The target is a DUF3617 family protein from Nitrospira sp.: MQIYPCYWVFTIVSTLAFFPVSNSLAEEAIQQGQWRTTEEVLEMVNPLLAPEMIEKRKSTPMTVEFCVRSNSLETLLGVGKDKHGLCEGPINIGMGKISIQRTCTTGLGKSIQKIDGTYTPTRVERIREDTTDTPKGKIHMKTKAVIERIGGECKP

The starting design is a 70-residue minibinder: MDLEEAKIFLQAYQFINASGNILTLTDVKEKGDYFYVFFTDDDGDEYFYRLDKDLSKAIKYDNIEDYELQ

Backbone model:
Amino acid sequence: MQIYPCYWVFTIVSTLAFFPVSNSLAEEAIQQGQWRTTEEVLEMVNPLLAPEMIEKRKSTPMTVEFCVRSNSLETLLGVGKDKHGLCEGPINIGMGKISIQRTCTTGLGKSIQKIDGTYTPTRVERIREDTTDTPKGKIHMKTKAVIERIGGECKP
Amino acid sequence: MDLEEAKIFLQAYQFINASGNILTLTDVKEKGDYFYVFFTDDDGDEYFYRLDKDLSKAIKYDNIEDYELQ
């Protein structure tokens, strides 16, 4: 019986060795379907806007409905699409937590992007902060959003 | 809010979608009870939204063809 116990142990060990660890949690973190973002402005500085427009934006929460056709949380957050290599910096997504800090080159100047939050397959809660130094002054925006799946079927 | 007021307002806004991109307004059209709003992001991709006229609620469309079905 010693042959069978040794053979059985080798089989179990071999099976465990085929468990690859990948960054699939970030790419498989959310369910597809119809989603909704509700966004509030926490902080806003923009020298290109009249004060009345800043105040209106800060006092008007916005809701956006959209179709999610990817299981990738990076795609949902808009940090997975960088086809010109304009952004550099850490993207840390996993274990239900989001921590992103990137520096991006934009048409307005160099921008610092910070995203912190939590997620489940159907809900993302995040704080986003963008700061851009322009010749006309600093543009700064800090927002809080709840991004949640509201249905399995996208609207037409 | 009328179309010209909406254009001024939307041009002055930094409109951030769910993906967090900064969008540049390229066009606004009024049809029925809605404004139809077109943006381009920093990568040159185009975005299309239907907004109610108080600008508090939007639906994002993946392409112009979905707009024509409304």

All structures and binding outcomes here are computed predictions, and none has been measured. The site combines a strand edge with neighboring loops and helices. Binder residues S56, A58 and K60, in and just before strand 4, hydrogen-bond backbone to backbone with target T63 and E65. Binder helix 2 lies against target M62 and F66, and the following loop reaches target G78 and R128. Binder D45 forms salt bridges with target K81 and K83, as does binder D62 with target R69.

The first variant, N21R+S56T, scores above the starting design. Both swaps lie in binder loops. The longer arginine rests against target G78, which asparagine only grazes, while threonine keeps the backbone bond to target T63 and adds contact with target T60. Either gain could be responsible, and both swaps are carried forward.

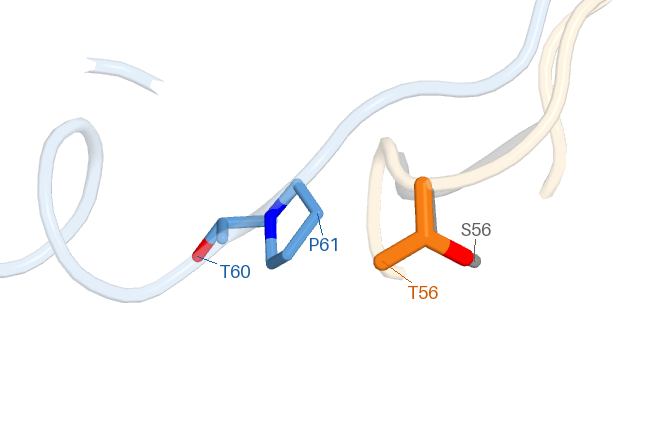
S56T beside target T60 and P61, with the old side chain in gray, the new in orange and target residues in blue. These views use one predicted model apiece and draw its polar contacts as dashes; only those that persist from model to model count as bonds in the text.

I59V is predicted to be neutral and is not kept. Either side chain at this strand 4 position only brushes target E65, so isoleucine's extra carbon seems to contribute little.

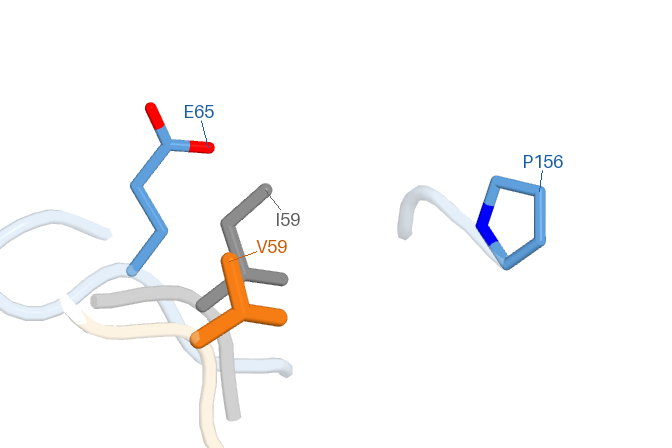
I59V with target E65 and P156.

R21K+K60R scores level with the best design so far, which stands. Lysine in the binder loop touches target G78 more lightly. Arginine in strand 4 loses contact with target F66 but preserves the backbone bond to target E65. Conserving charge and strand pairing may be enough here.

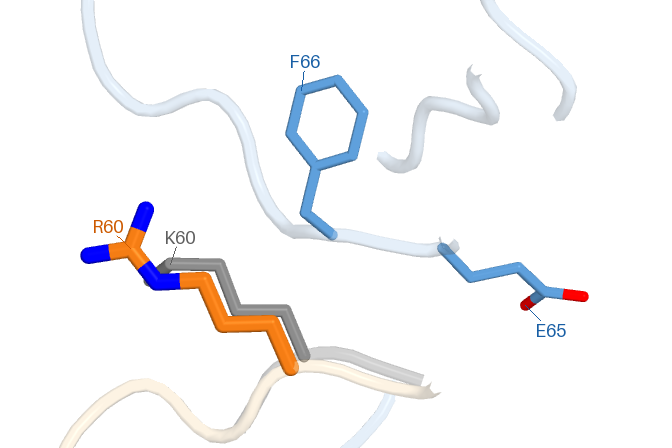
K60R with target E65 and F66.

The calculation favors G20A, which is retained. In the loop after helix 2, glycine's backbone bond to target R128 gives way to alanine's contact with target D82. The binder also shifts, bringing its E5 against target M53 and K56 while its A12 leaves target L49. Alanine restricts the backbone more than glycine does, so it may help by shaping the loop.

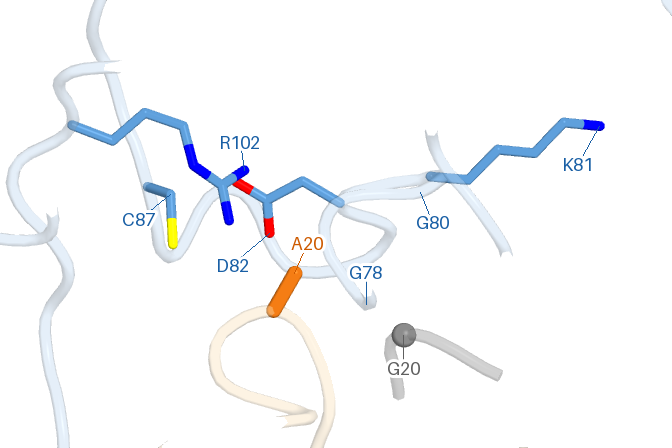
G20A, with the old binder laid onto the new pose, near target G78, K81, D82 and R102.

D66A leaves predicted affinity about the same and is set aside. Both residues in helix 3 merely skim target P156. Some contacts rearrange elsewhere, including loss of the salt bridge from binder E5 to target K56, with no evident net cost.

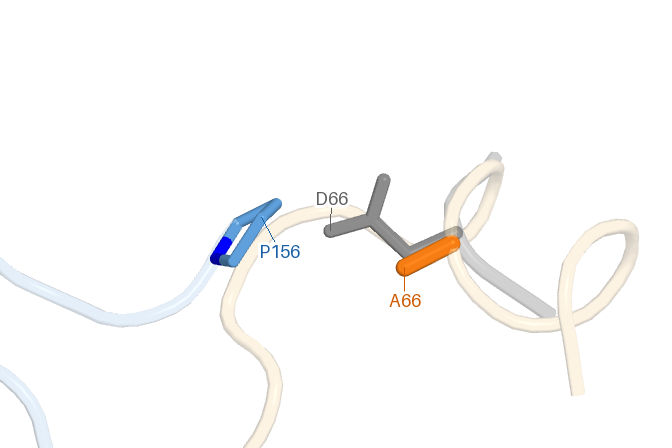
D66A near target P156.

L55A+A58I is predicted to be strongly deleterious and is rejected. No reliable pose emerges, so the new contacts are unknown. Beforehand, binder loop residue L55 lightly touches target K56 and M62, while binder A58 pairs with the target strand and sits against its V64. A bulky isoleucine might obstruct that pairing, but losing the leucine could also matter.

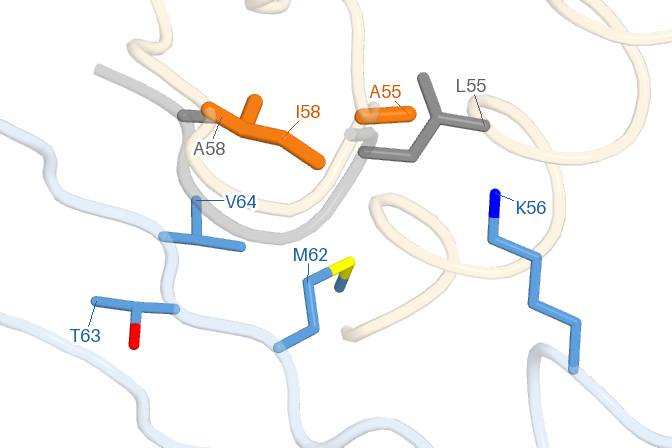
L55A+A58I with target K56, M62, T63 and V64.

Y49I scores far below the best design so far. Tyrosine on binder strand 3 lies against target V64, whereas isoleucine finds no lasting contact. The pose moves, and binder E5 and F9 lose their contacts with target M53 and R57. The ring's reach probably helps seat the whole binder, and tyrosine stays.

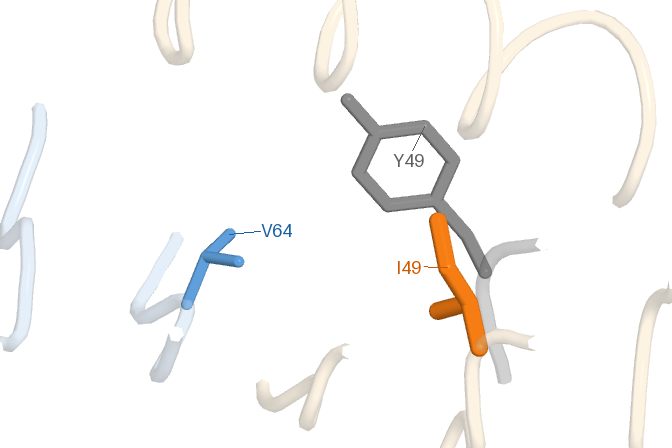
Y49I beside target V64.

N17T is predicted to stabilize the complex and is adopted. Asparagine in helix 2 makes only glancing contacts, but threonine hydrogen-bonds to target E39, and its backbone bonds to target R126 and R128. The pose adjusts, adding backbone bonds from binder S19 to target R128 and from binder A20 to target L77, while that from binder I16 to target R128 is lost. A compact hydroxyl-bearing side chain appears to suit this charged patch of sheet.

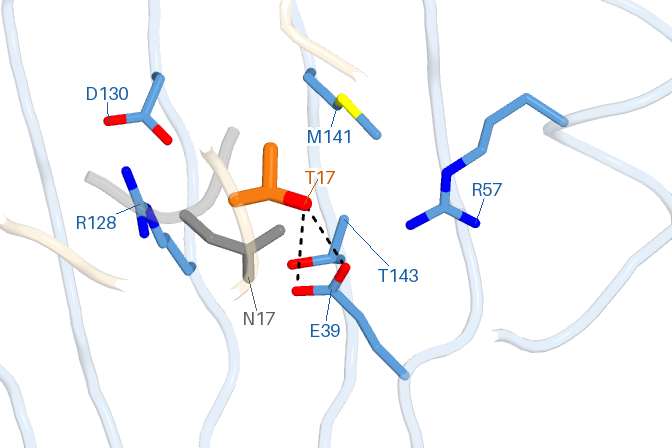
N17T, with the old binder laid onto the new pose, near target E39, R57, R128 and D130.

With S19P, predicted affinity is lower, so serine remains. Its backbone bond to target R128 is replaced by faint contacts with target G78, Q113 and R128. Proline's ring may impose a less suitable shape on this binder loop.

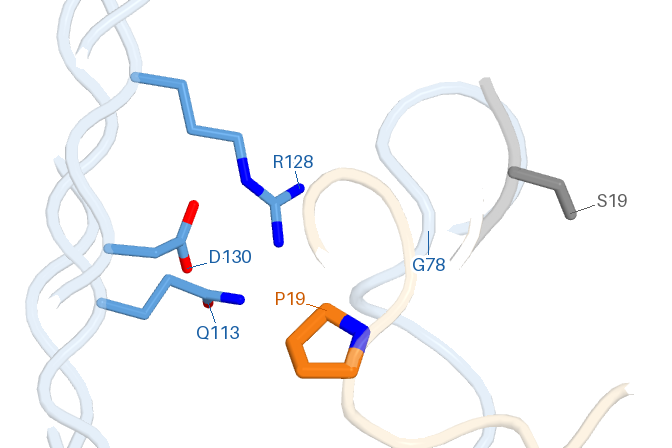
S19P, with the old binder laid onto the new pose, near target G78, Q113, R128 and D130.

A12V makes no clear difference to the prediction and is dropped. Both residues in this binder loop lean on target L49, suggesting that a methyl group already supplies the useful hydrophobic contact.

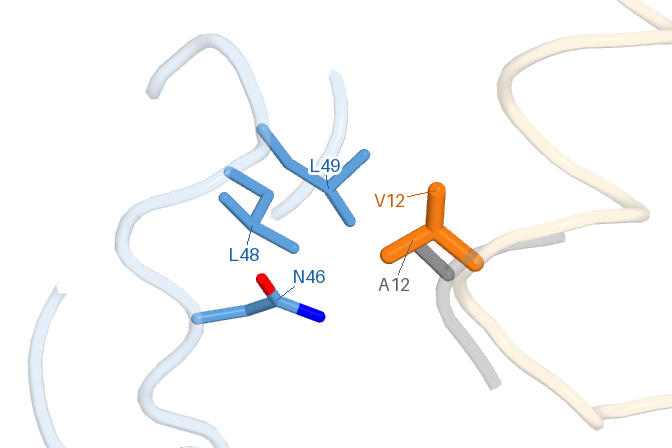
A12V with target N46, L48 and L49.

K60R on its own is predicted to be neutral, and lysine stays. The backbone bond to target E65 and the contact with target F66 both persist. Lysine and arginine each offer a long aliphatic stem, which may make them interchangeable beside this ring.

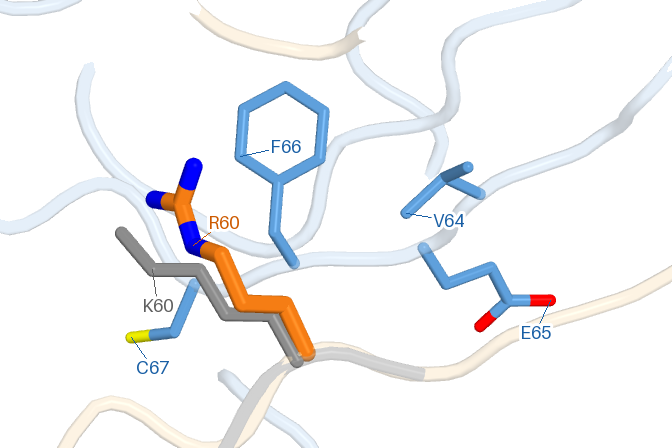
K60R with target V64, E65, F66 and C67.

I8A+S19P is strongly disfavored by the calculation and is discarded. Binder position 8, in helix 1, only grazes target L49 either way. Proline keeps a backbone bond to target R128 this time, but binder T17 loses its own. The penalty exceeds that of S19P alone, suggesting an added cost from I8A in this combination, perhaps within the binder's fold.

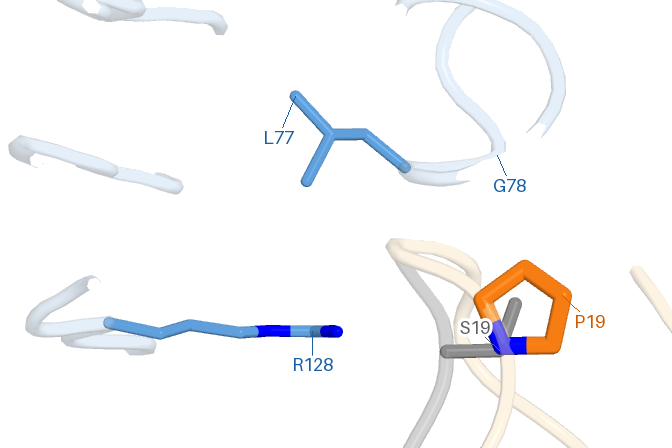
S19P with target L77, G78 and R128.

I59K is predicted to destabilize the complex and is not retained. Lysine gains hydrogen bonds to the backbone of target K155 and P156, where isoleucine makes only light contact, so the contacts do not explain the loss. Since valine is tolerated, binder strand 4 may prefer a beta-branched residue here.

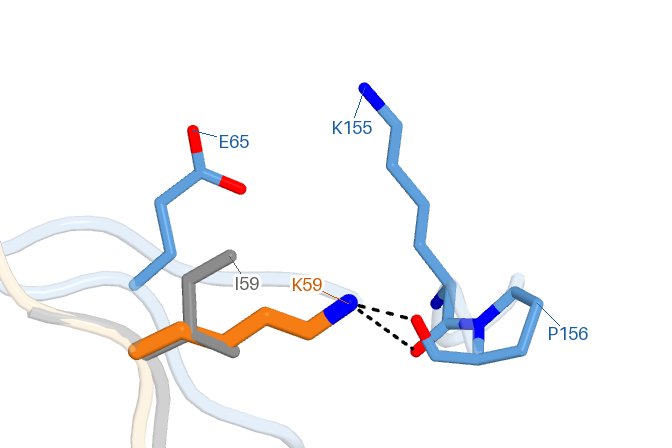
I59K with target E65, K155 and P156.

I8V scores on a par with the best design so far, which is unchanged. Valine skims target L48 and L49, much as isoleucine skims the latter. It may preserve hydrophobic bulk in helix 1 that alanine lacks.

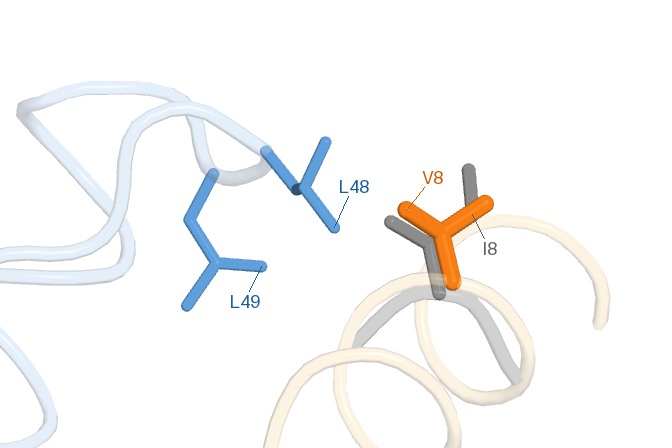
I8V beside target L48 and L49.

The reversal A20G gives much lower predicted affinity, so alanine stays. The backbone bond to target L77 disappears and the pose shifts, with binder S19 losing its bond to target R128 and binder R21 leaving target G78. Glycine has the same backbone bonding groups as alanine, which again suggests that the methyl group helps organize the loop.

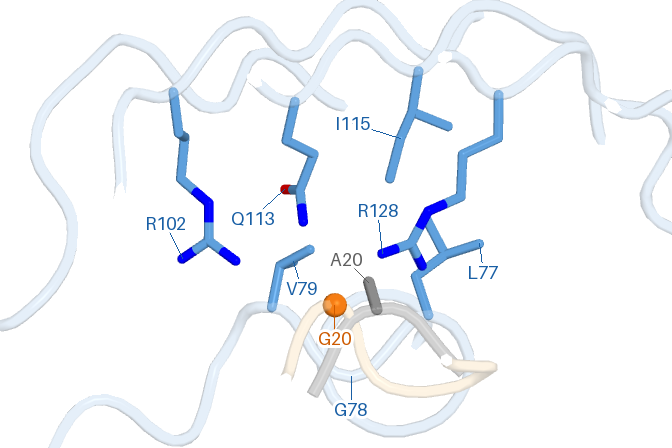
A20G with target L77, G78, Q113 and R128.

Y13A is disfavored by the calculation and is left out. The tyrosine in this binder loop only brushes target L108, and alanine has no persistent partner. Binder T17 also loses its backbone bond to target R128, so the ring may act indirectly by positioning helix 2.

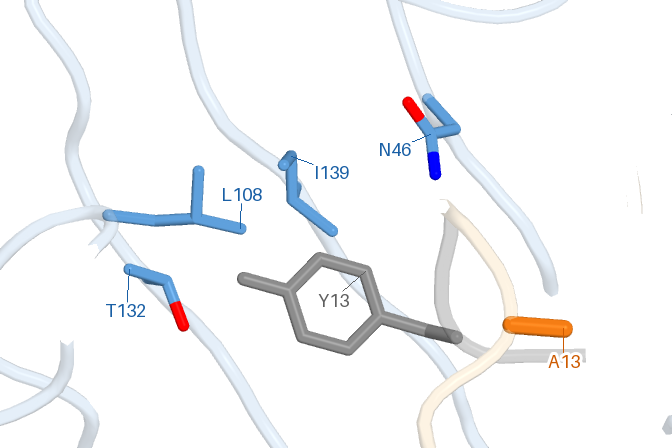
Y13A with target N46, L108, T132 and I139.

F9E is predicted to be neutral and is not adopted. Phenylalanine in helix 1 lies against target M53 and R57, while glutamate keeps the methionine contact and forms a salt bridge with target K56. Charge pairing seems to compensate for lost aromatic packing on this target helix.

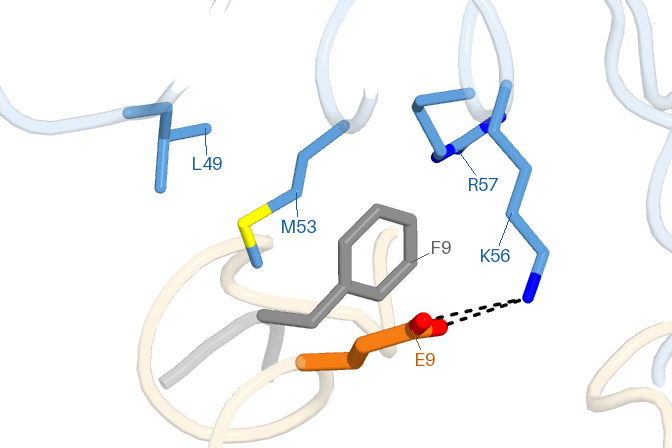
F9E with target L49, M53, K56 and R57.

Y61I scores below the best design so far and is rejected. Tyrosine on strand 4 rests on target P156, which isoleucine fails to hold, and the backbone bond from binder T17 to target R128 is also lost. Aromatic rings stack well on proline, a plausible reason for the preference.

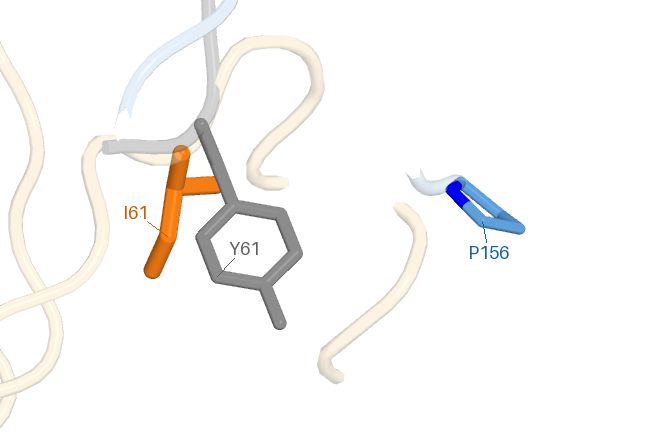
Y61I beside target P156.

A20P+Y61M is predicted to destabilize the complex greatly, and neither swap is kept. Proline has no amide hydrogen, and the backbone bond to target L77 is lost, although the new residue nestles against target L77 and G78 and its backbone bonds to target Q113 and R128. Methionine loses contact with target P156, and binder T17 again loses its bond to target R128. Either swap, or both, could carry the penalty.

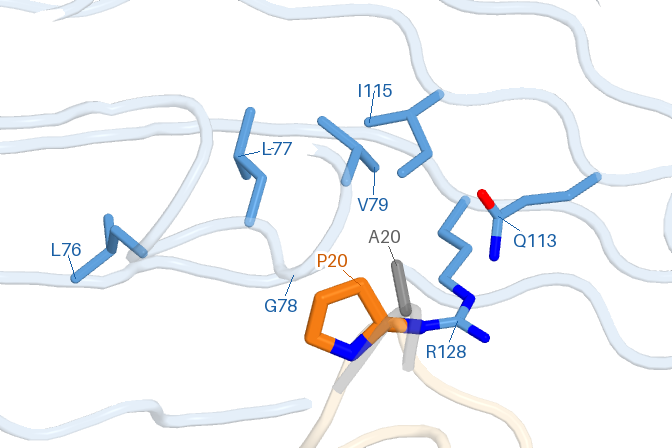
A20P with target L77, G78, Q113, I115 and R128.

The best design overall carries N17T+G20A+N21R+S56T and scores far above the start, with a confidently predicted interface: MDLEEAKIFLQAYQFITASARILTLTDVKEKGDYFYVFFTDDDGDEYFYRLDKDLTKAIKYDNIEDYELQ

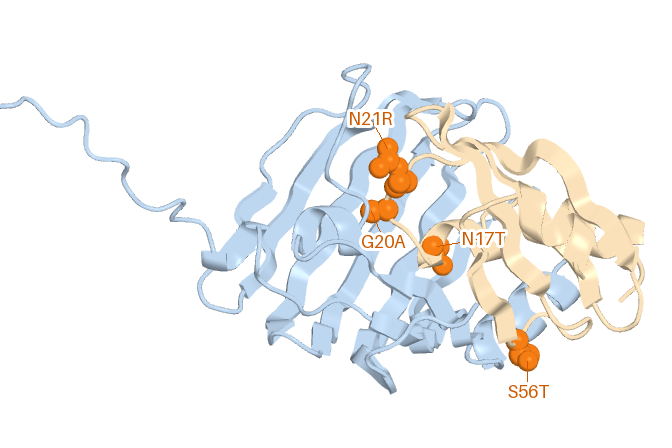
The final complex, with the target in pale blue, the binder in pale orange and side chains that differ from the start as orange spheres.

Against this target, the predictions favor a binder that pairs its backbone with target T63 and E65 through binder positions 56, 58 and 60. The favored arrangement has a small A58 and an aromatic Y49 against target V64, a beta-branched residue at binder position 59, lysine or arginine at 60, and an aromatic Y61 against target P156.

They also favor a well-shaped anchor at helix 2 and its loop. Binder T17 offers a hydroxyl to target E39 and its backbone to target R126 and R128, while binder S19 and A20 make backbone bonds to target R128 and L77, respectively. Binder R21 and T56 are supported only as a pair. Binder positions 9, 12 and 66 tolerate the swaps tried, and position 8 accepts valine.

In the binder, the predictions argue against glycine at 20, proline at 19, lysine at 59, and trading the tyrosines at 13, 49 and 61 for smaller aliphatic residues. L55A, A58I, I8A, A20P and Y61M also merit caution, although each is disfavored only as part of a double swap.